# Mutating a minibinder against a copper-binding protein

The target is a copper-binding protein from Sphingosinicella humi.

Target sequence: MRNLLALPLLLLAPAQPDWSQAQTLTVNLSNYDFDPERLQLQSGRPYRLHLVNTSSDGHNFAAPNFFRAATIAPGDRERVKKGKVEVHAGETADIRLVAPAAGEYKLHCSHFMHGPMGMKGKIVVQ

Starting binder sequence: KISRKEFKLIMYKYLKKNGDEENLELLLEEDEDEDISEEEYERKIEEWFERMPPSMVRFFKRFLSQ

Modelled complex:
Amino acid sequence: MRNLLALPLLLLAPAQPDWSQAQTLTVNLSNYDFDPERLQLQSGRPYRLHLVNTSSDGHNFAAPNFFRAATIAPGDRERVKKGKVEVHAGETADIRLVAPAAGEYKLHCSHFMHGPMGMKGKIVVQ
Amino acid sequence: KISRKEFKLIMYKYLKKNGDEENLELLLEEDEDEDISEEEYERKIEEWFERMPPSMVRFFKRFLSQ
């Protein structure tokens, strides 16, 4: 009788990034700005996108092409709706993700008039 | 006094007249739903007028004086 070792079911589980290695990227949302306006990421690396809204207004982090191209942690996917992360006044939001392919991705706030008032930025993945 | 739809239309005309393609895209990509009250909107209108460049304020005033 030969030993045929069954593959453990854990080896069949989807691979997960090592979130313990994620670099935190803090972005402050205000009236009417992202700080920093220009985020720099390295393709294929894990990040914790830490969004902080210290203002009295709601804002969002709208980057549909970026979020579509990134690999978003399963537990954080529901925070990204229609390519946007809403951050209520005085709150924070965290999105764990693996940075997408190299390129430039647009960032803006899609709340009424916030973009035209200056609330826009760029995500640069190298 | 000035509705959200009227405000957006005037802003669109201003941006189009000035060839500001980036801000035209941002204006057109705004959320469809409204989360703020009419009273909150009226207060924000005052804030936005204070932040606008003088040419934009003059453009809005022409529409409001009609």

Every structure and binding effect described here is a computer prediction, not a measurement.

Round 1. With R4W, L27F and R51Y, the binder ranks far lower than the starting design, which remains the reference. On helix 2, L27 rests against the target's M113 and P116, whereas F27 trades P116 for F112. The binder's nearby E30 loses its hydrogen bond to the M113 backbone, so the ring may crowd this region. W4 and Y51 add packing against target F112 and N31, respectively, without rescuing the design.

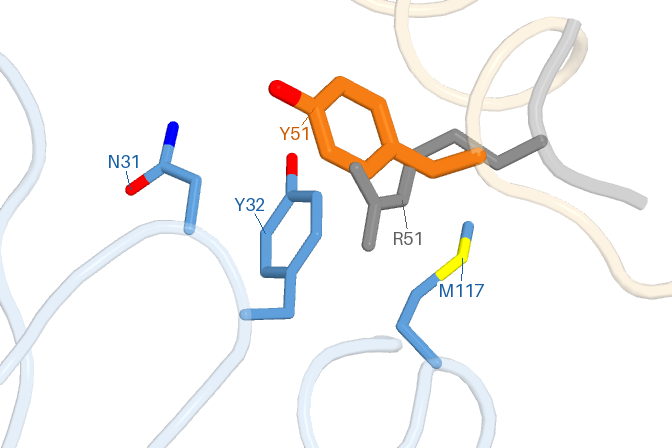
R51Y beside target N31, Y32 and M117, with the old side chain gray, the new one orange and target residues blue. These views use one predicted model apiece and draw its polar contacts as dashes; the text follows the consensus of the predictions, so the two can differ.

Round 2. N23Q and L26M, both on helix 2, are predicted to weaken binding. N23 hydrogen-bonds to target K120, while the longer Q23 reaches the backbone of P116 instead. L26 fits among the target's H108, G115, P116 and K120. Methionine keeps the nonpolar character but loses P116, suggesting that leucine's branched shape matters, although either mutation could be responsible.

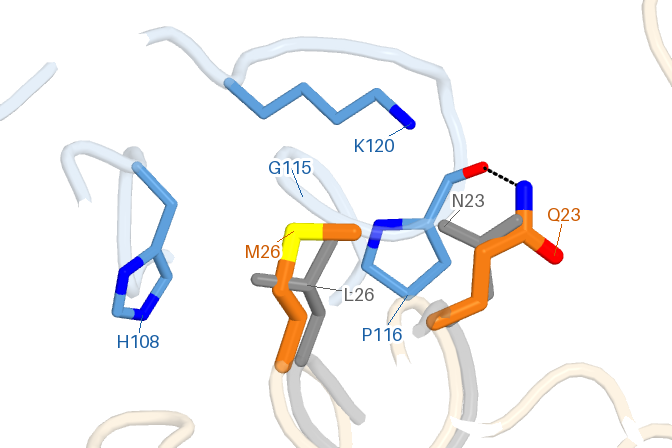
L26M and N23Q with target H108, G115, P116 and K120.

Round 3. E29L and W48I are predicted to stabilize the complex, and the pair enters the reference. On helix 2, L29 lies against target H108 as the glutamate did, but offers an uncharged surface. On helix 3, I48 gives up tryptophan's contacts with target Y32 and F112 while keeping M113 and M117. The binder's R4 and I45 now meet F112, and its N23 meets P116. A smaller residue at 48 may let its neighbors settle closer, but its effect is not isolated.

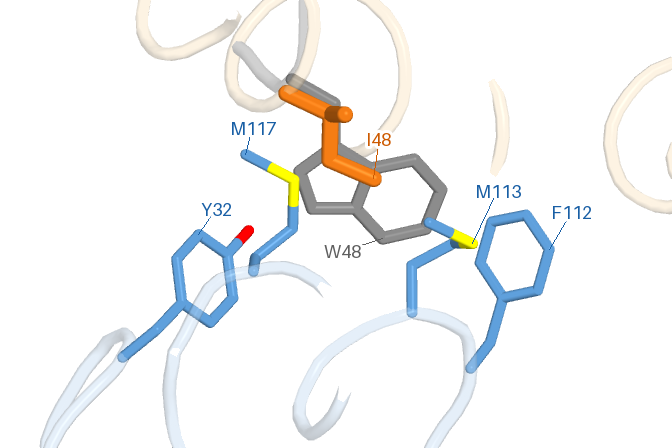
W48I with target Y32, F112, M113 and M117.

Round 4. The modelled interface deteriorates sharply with R4K, F7Y and D31A. On helix 1, K4 and Y7 retain their predecessors' packing. The conspicuous change is in the loop after helix 2, where the binder's D31 forms a salt bridge with target K84 and hydrogen-bonds to S110 through both side chain and backbone. Alanine only grazes these residues, and the loss of this polar anchor is the likeliest cause.

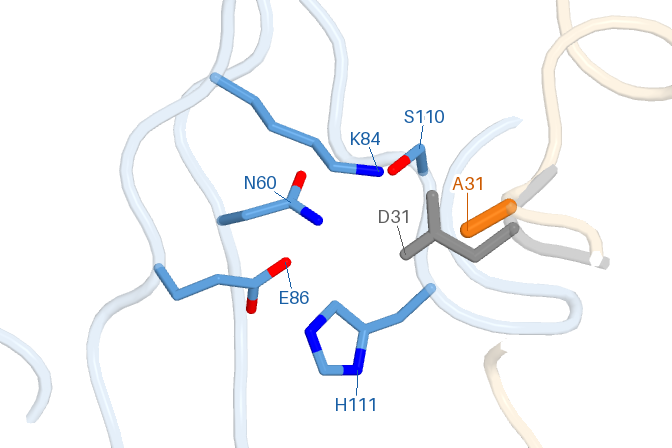
D31A with target N60, K84, E86, S110 and H111.

Round 5. E30Q, Y41N and E42D together rank higher and become part of the reference. In the loop, Q30 keeps the hydrogen bond to the target's M113 backbone and adds packing on that residue, as do the binder's K8 and L27. Its E22 gains a salt bridge to target K120. On helix 3, N41 surrenders tyrosine's contact with target F112, and position 42 stays off the interface. The benefit may come from a general reseating rather than any one side chain.

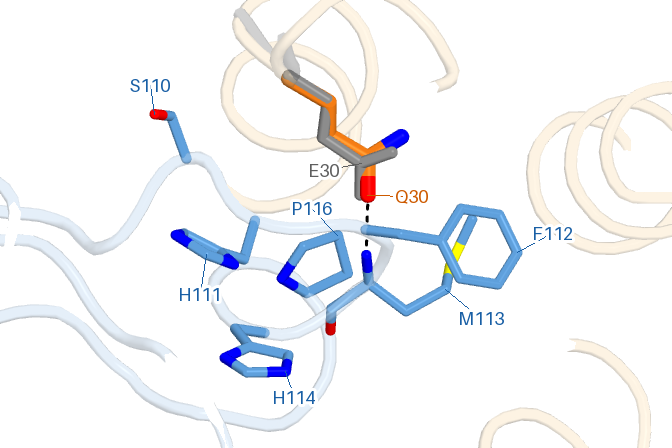
E30Q with target residues S110 to H114 and P116.

Round 6. Q30E and D35E leave the ranking essentially unchanged, and the reference is kept. E30 packs against target F112 and M113 and bonds to the M113 backbone just as glutamine does, while loop position 35 has no lasting contact in either form. Position 30 thus appears to accept an acid or an amide, which argues against crediting E30Q alone for the previous gain.

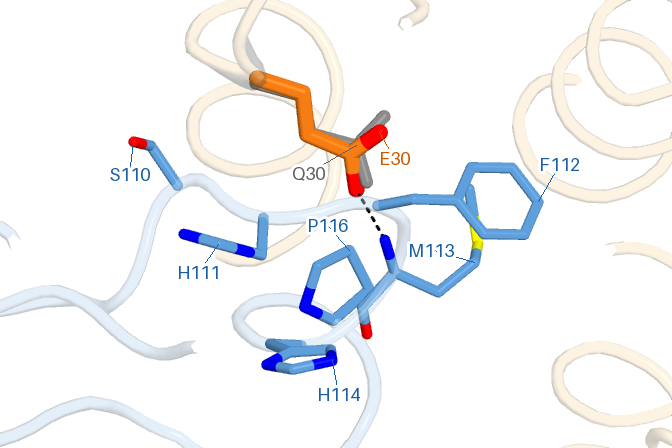
Q30E with target residues S110 to H114 and P116.

Round 7. Combining L29E, Q30E and N41D is predicted to destabilize the complex. E29 only brushes target H108, where leucine lies firmly, and the binder's K8, L27 and E30 no longer pack on target M113. D41 remains away from the target. Since Q30E was tolerated in round 6, suspicion falls on the loss of leucine or on the accumulated negative charge.

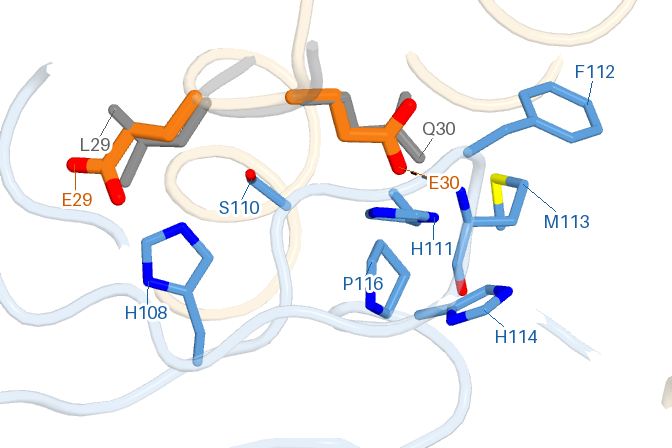
Q30E and L29E with target H108, S110 to H114 and P116.

Round 8. A binder carrying L26Q and D31E ranks lower than the reference. Q26 brings a polar amide into a site occupied by hydrocarbon and loses target H108. E31 preserves the salt bridge to target K84 and the backbone bond to S110, but not aspartate's side-chain hydrogen bonds to N60 and S110. The right charge may be insufficient when the carboxylate sits one carbon farther out.

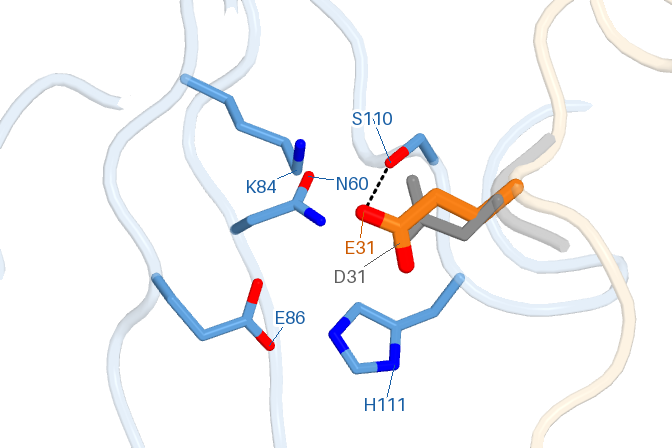
D31E with target N60, K84, E86, S110 and H111.

Round 9. K8R, R43S and R51Y make no appreciable difference to predicted binding and are not retained. R8, on helix 1, keeps target M113 but leaves F112. On helix 3, S43 drops a salt bridge to target D57, while Y51 preserves arginine's contacts with target Y32 and the N31 backbone and adds packing on N31. Unless these effects cancel, the bridge contributes little, and R51Y is an unlikely cause of the drop in round 1.

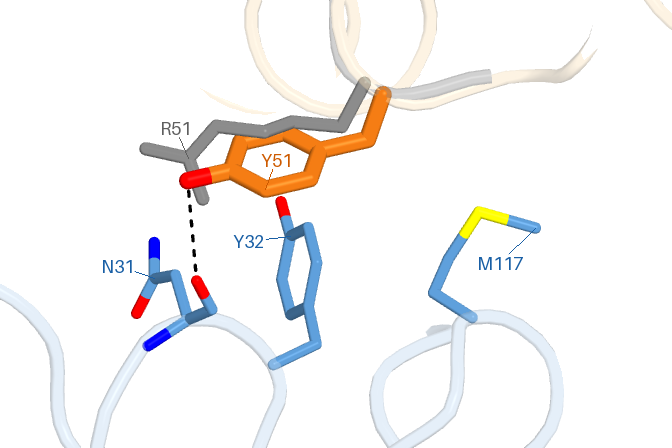
R51Y with target N31, Y32 and M117.

Round 10. Predicted binding weakens with D31W and R51L. Tryptophan keeps the backbone bond to target S110 and packs on H111, but cannot supply the carboxylate that pairs with K84 and bonds to N60 and S110. L51 stays on target Y32 and reaches M117, at the expense of the hydrogen bond to the target's N31. At both sites, new nonpolar contact replaces a directional polar one, apparently a poor exchange overall.

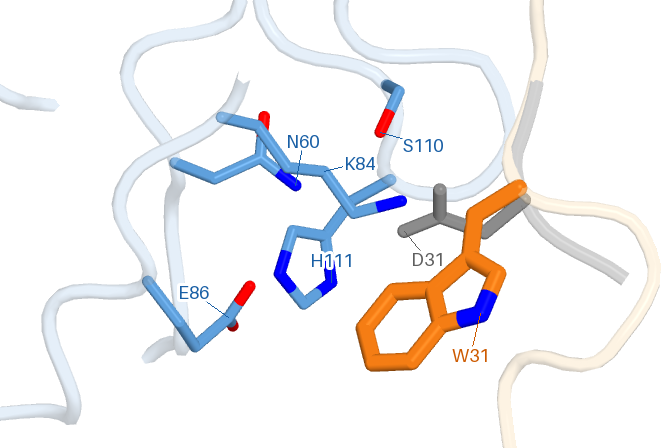
D31W with target N60, K84, E86, S110 and H111.

Round 11. With R4I, E22S and R43K, the modelled interface deteriorates. I4 still meets target F112, but S22, on helix 2, is short and uncharged and loses the salt bridge to target K120. K43 does not maintain the bridge to target D57, and the binder's K8, L27 and Q30 slip off target M113. As the D57 bridge seemed dispensable in round 9, the other losses are the more plausible explanation.

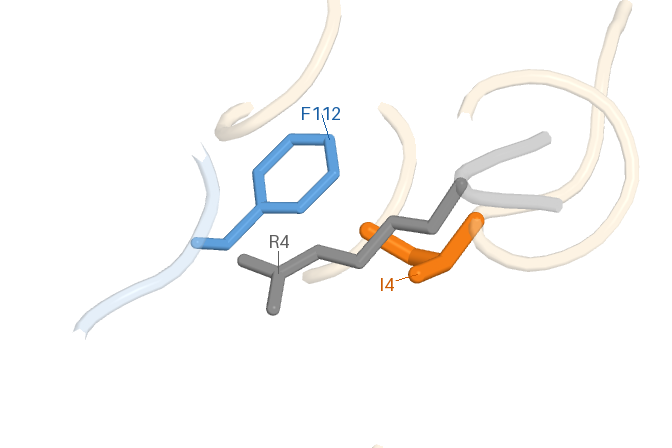
R4I with target F112.

Round 12. M11I, E47Y and R51V lower the ranking. I11 keeps helix 1 in touch with target M113, although the binder's K8 and L27 lose that contact. Y47 removes an acid near the target's acidic D57 and packs on Y32, which looks favorable in itself. V51, however, scarcely reaches Y32 and has no side-chain donor for the target's N31 backbone. These losses may outweigh the relief of charge repulsion.

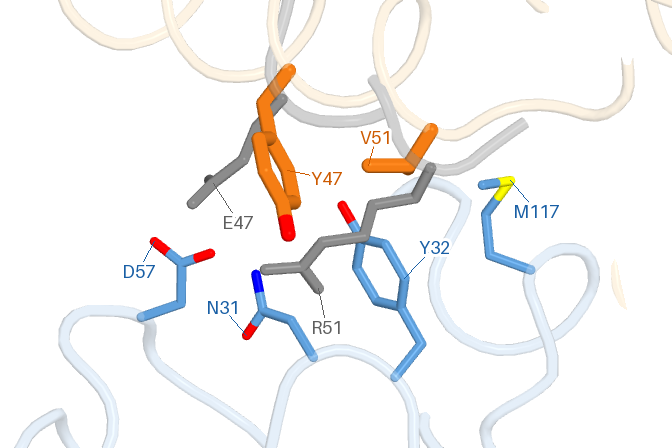
R51V and E47Y with target N31, Y32, D57 and M117.

Round 13. E22D, L27H and Q30L rank far lower. No reliable bound arrangement emerges, so only the reference contacts offer clues. The mutations shorten the acid that pairs with target K120, put a polar ring against target M113 and P116, and remove the amide that bonds to the M113 backbone. Any of these could unseat helix 2 and its loop.

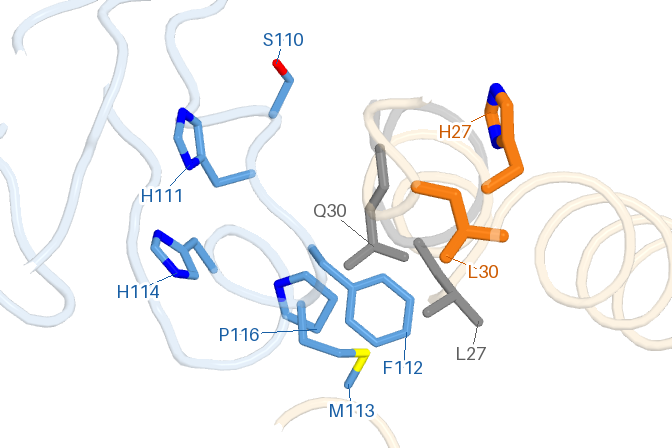
Q30L and L27H with target residues S110 to H114 and P116.

Round 14. K8L, E25D and L27F are predicted to destabilize the complex severely. L8 keeps target F112 but loses M113, and the shortened D25 no longer forms a salt bridge with target K106. F27 again loses target P116, while the binder's E22 and N23 lose their polar bonds to K120. The echo of round 1 suggests that phenylalanine fits poorly at 27, though it is never tested alone.

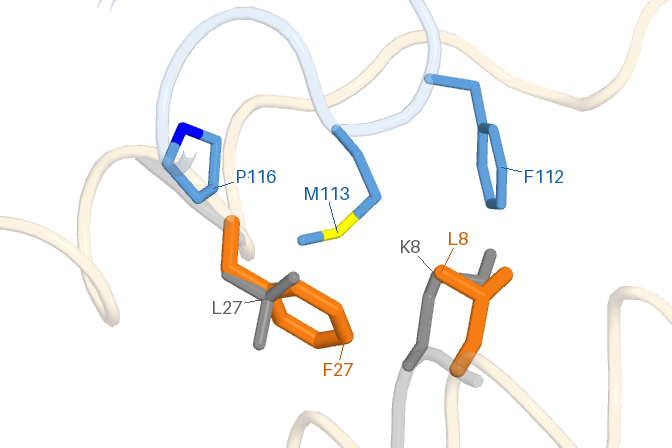
L27F and K8L with target F112, M113 and P116.

Round 15. L28F, K44Q and F63K are predicted to strengthen binding, and all are carried into the reference. Positions 28, on helix 2, and 63, on helix 4, have no persistent target contact before or after. Q44, on helix 3, actually gives up a salt bridge to target D57. The contacts do not explain the gain, which might arise within the binder's own fold.

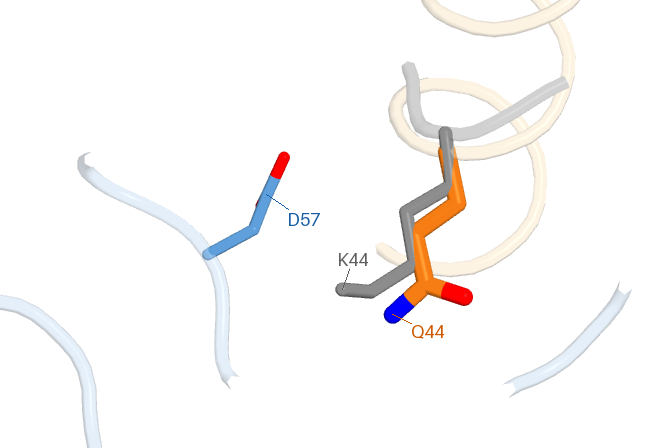
K44Q with target D57.

Round 16. The modelled interface deteriorates under L26F and L29Y. F26 retains the target's H108, G115 and K120 but, like methionine earlier, misses P116. Y29 only skims target H108, and the binder's Q30 loses its packing on target M113. The flat, bulky rings seem to follow this surface less well than the two leucines.

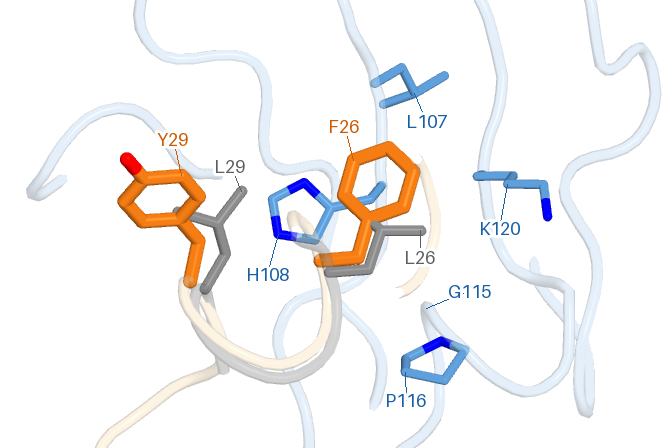
L26F and L29Y with target L107, H108, G115, P116 and K120.

Round 17. M11L, E22K and L27E send the binder far lower in the ranking. The prediction yields no trustworthy pose, so the reasons are conjectural. K22 would face target K120 with a like charge, and E27 would put a carboxylate against the nonpolar M113 and P116. M11L, also next to target M113, is chemically the mildest change.

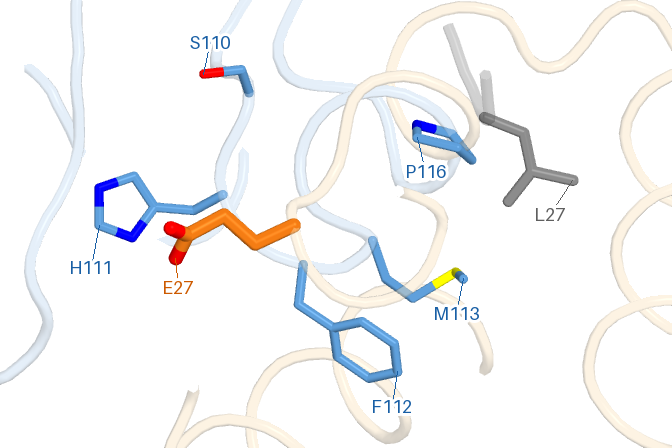
L27E, with the variant superimposed on the earlier design's pose, beside target residues S110 to M113 and P116.

Round 18. R4W, L26W and R43A are predicted to weaken binding greatly. Again the binder cannot be placed with confidence. Tryptophan may be too large for the site L26 occupies between target H108 and P116. W4, beside target F112, also featured in the large drop of round 1 and cannot be cleared, whereas shortening R43 was tolerated in round 9.

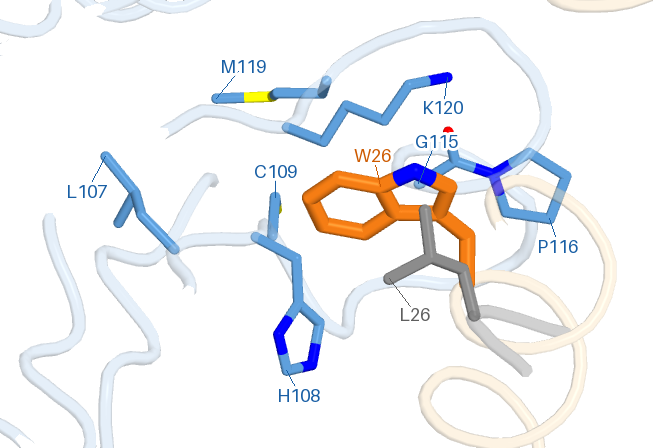
L26W, with the variant superimposed on the earlier design's pose, beside target L107 to C109, G115, P116, M119 and K120.

The best design is the reference from round 15, which ranks far higher than the start and has a confidently predicted interface. It carries L28F, E29L, E30Q, Y41N, E42D, K44Q, W48I and F63K.

Final binder sequence: KISRKEFKLIMYKYLKKNGDEENLELLFLQDEDEDISEEENDRQIEEIFERMPPSMVRFFKRKLSQ

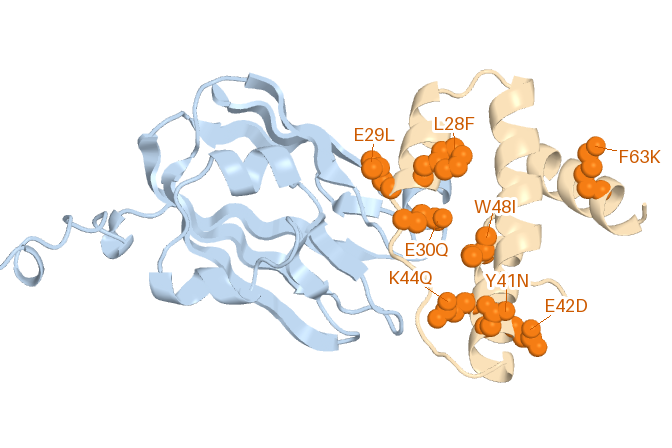
The final complex, with the target pale blue, the binder pale orange and side chains that differ from the start as orange spheres.

The predictions favor a binder that closely covers the target's nonpolar F112, M113, P116 and M117. Binder F7, M11, L27 and I48 provide much of this cover, helped by R4 and K8, while L26 and L29 extend it to target H108. Leucine is the preferred side chain at 26, 27 and 29. Every design that replaces one of these with an aromatic, polar or charged residue ranks lower, although always alongside other mutations.

Around this core, the predictions favor polar groups of the right length. Binder position 31 suits aspartate, facing target K84 and S110, and position 30 suits glutamine or glutamate, bonding to the M113 backbone. Glutamates at 22 and 25 and asparagine at 23 complement the target's K120 and K106, and arginine or tyrosine at 51 can engage its N31 and Y32. Salt bridges to target D57 appear optional. The changes to avoid are replacing D31, shortening or reversing the acids that face the target's lysines, and putting bulky rings or charges in place of the interface leucines.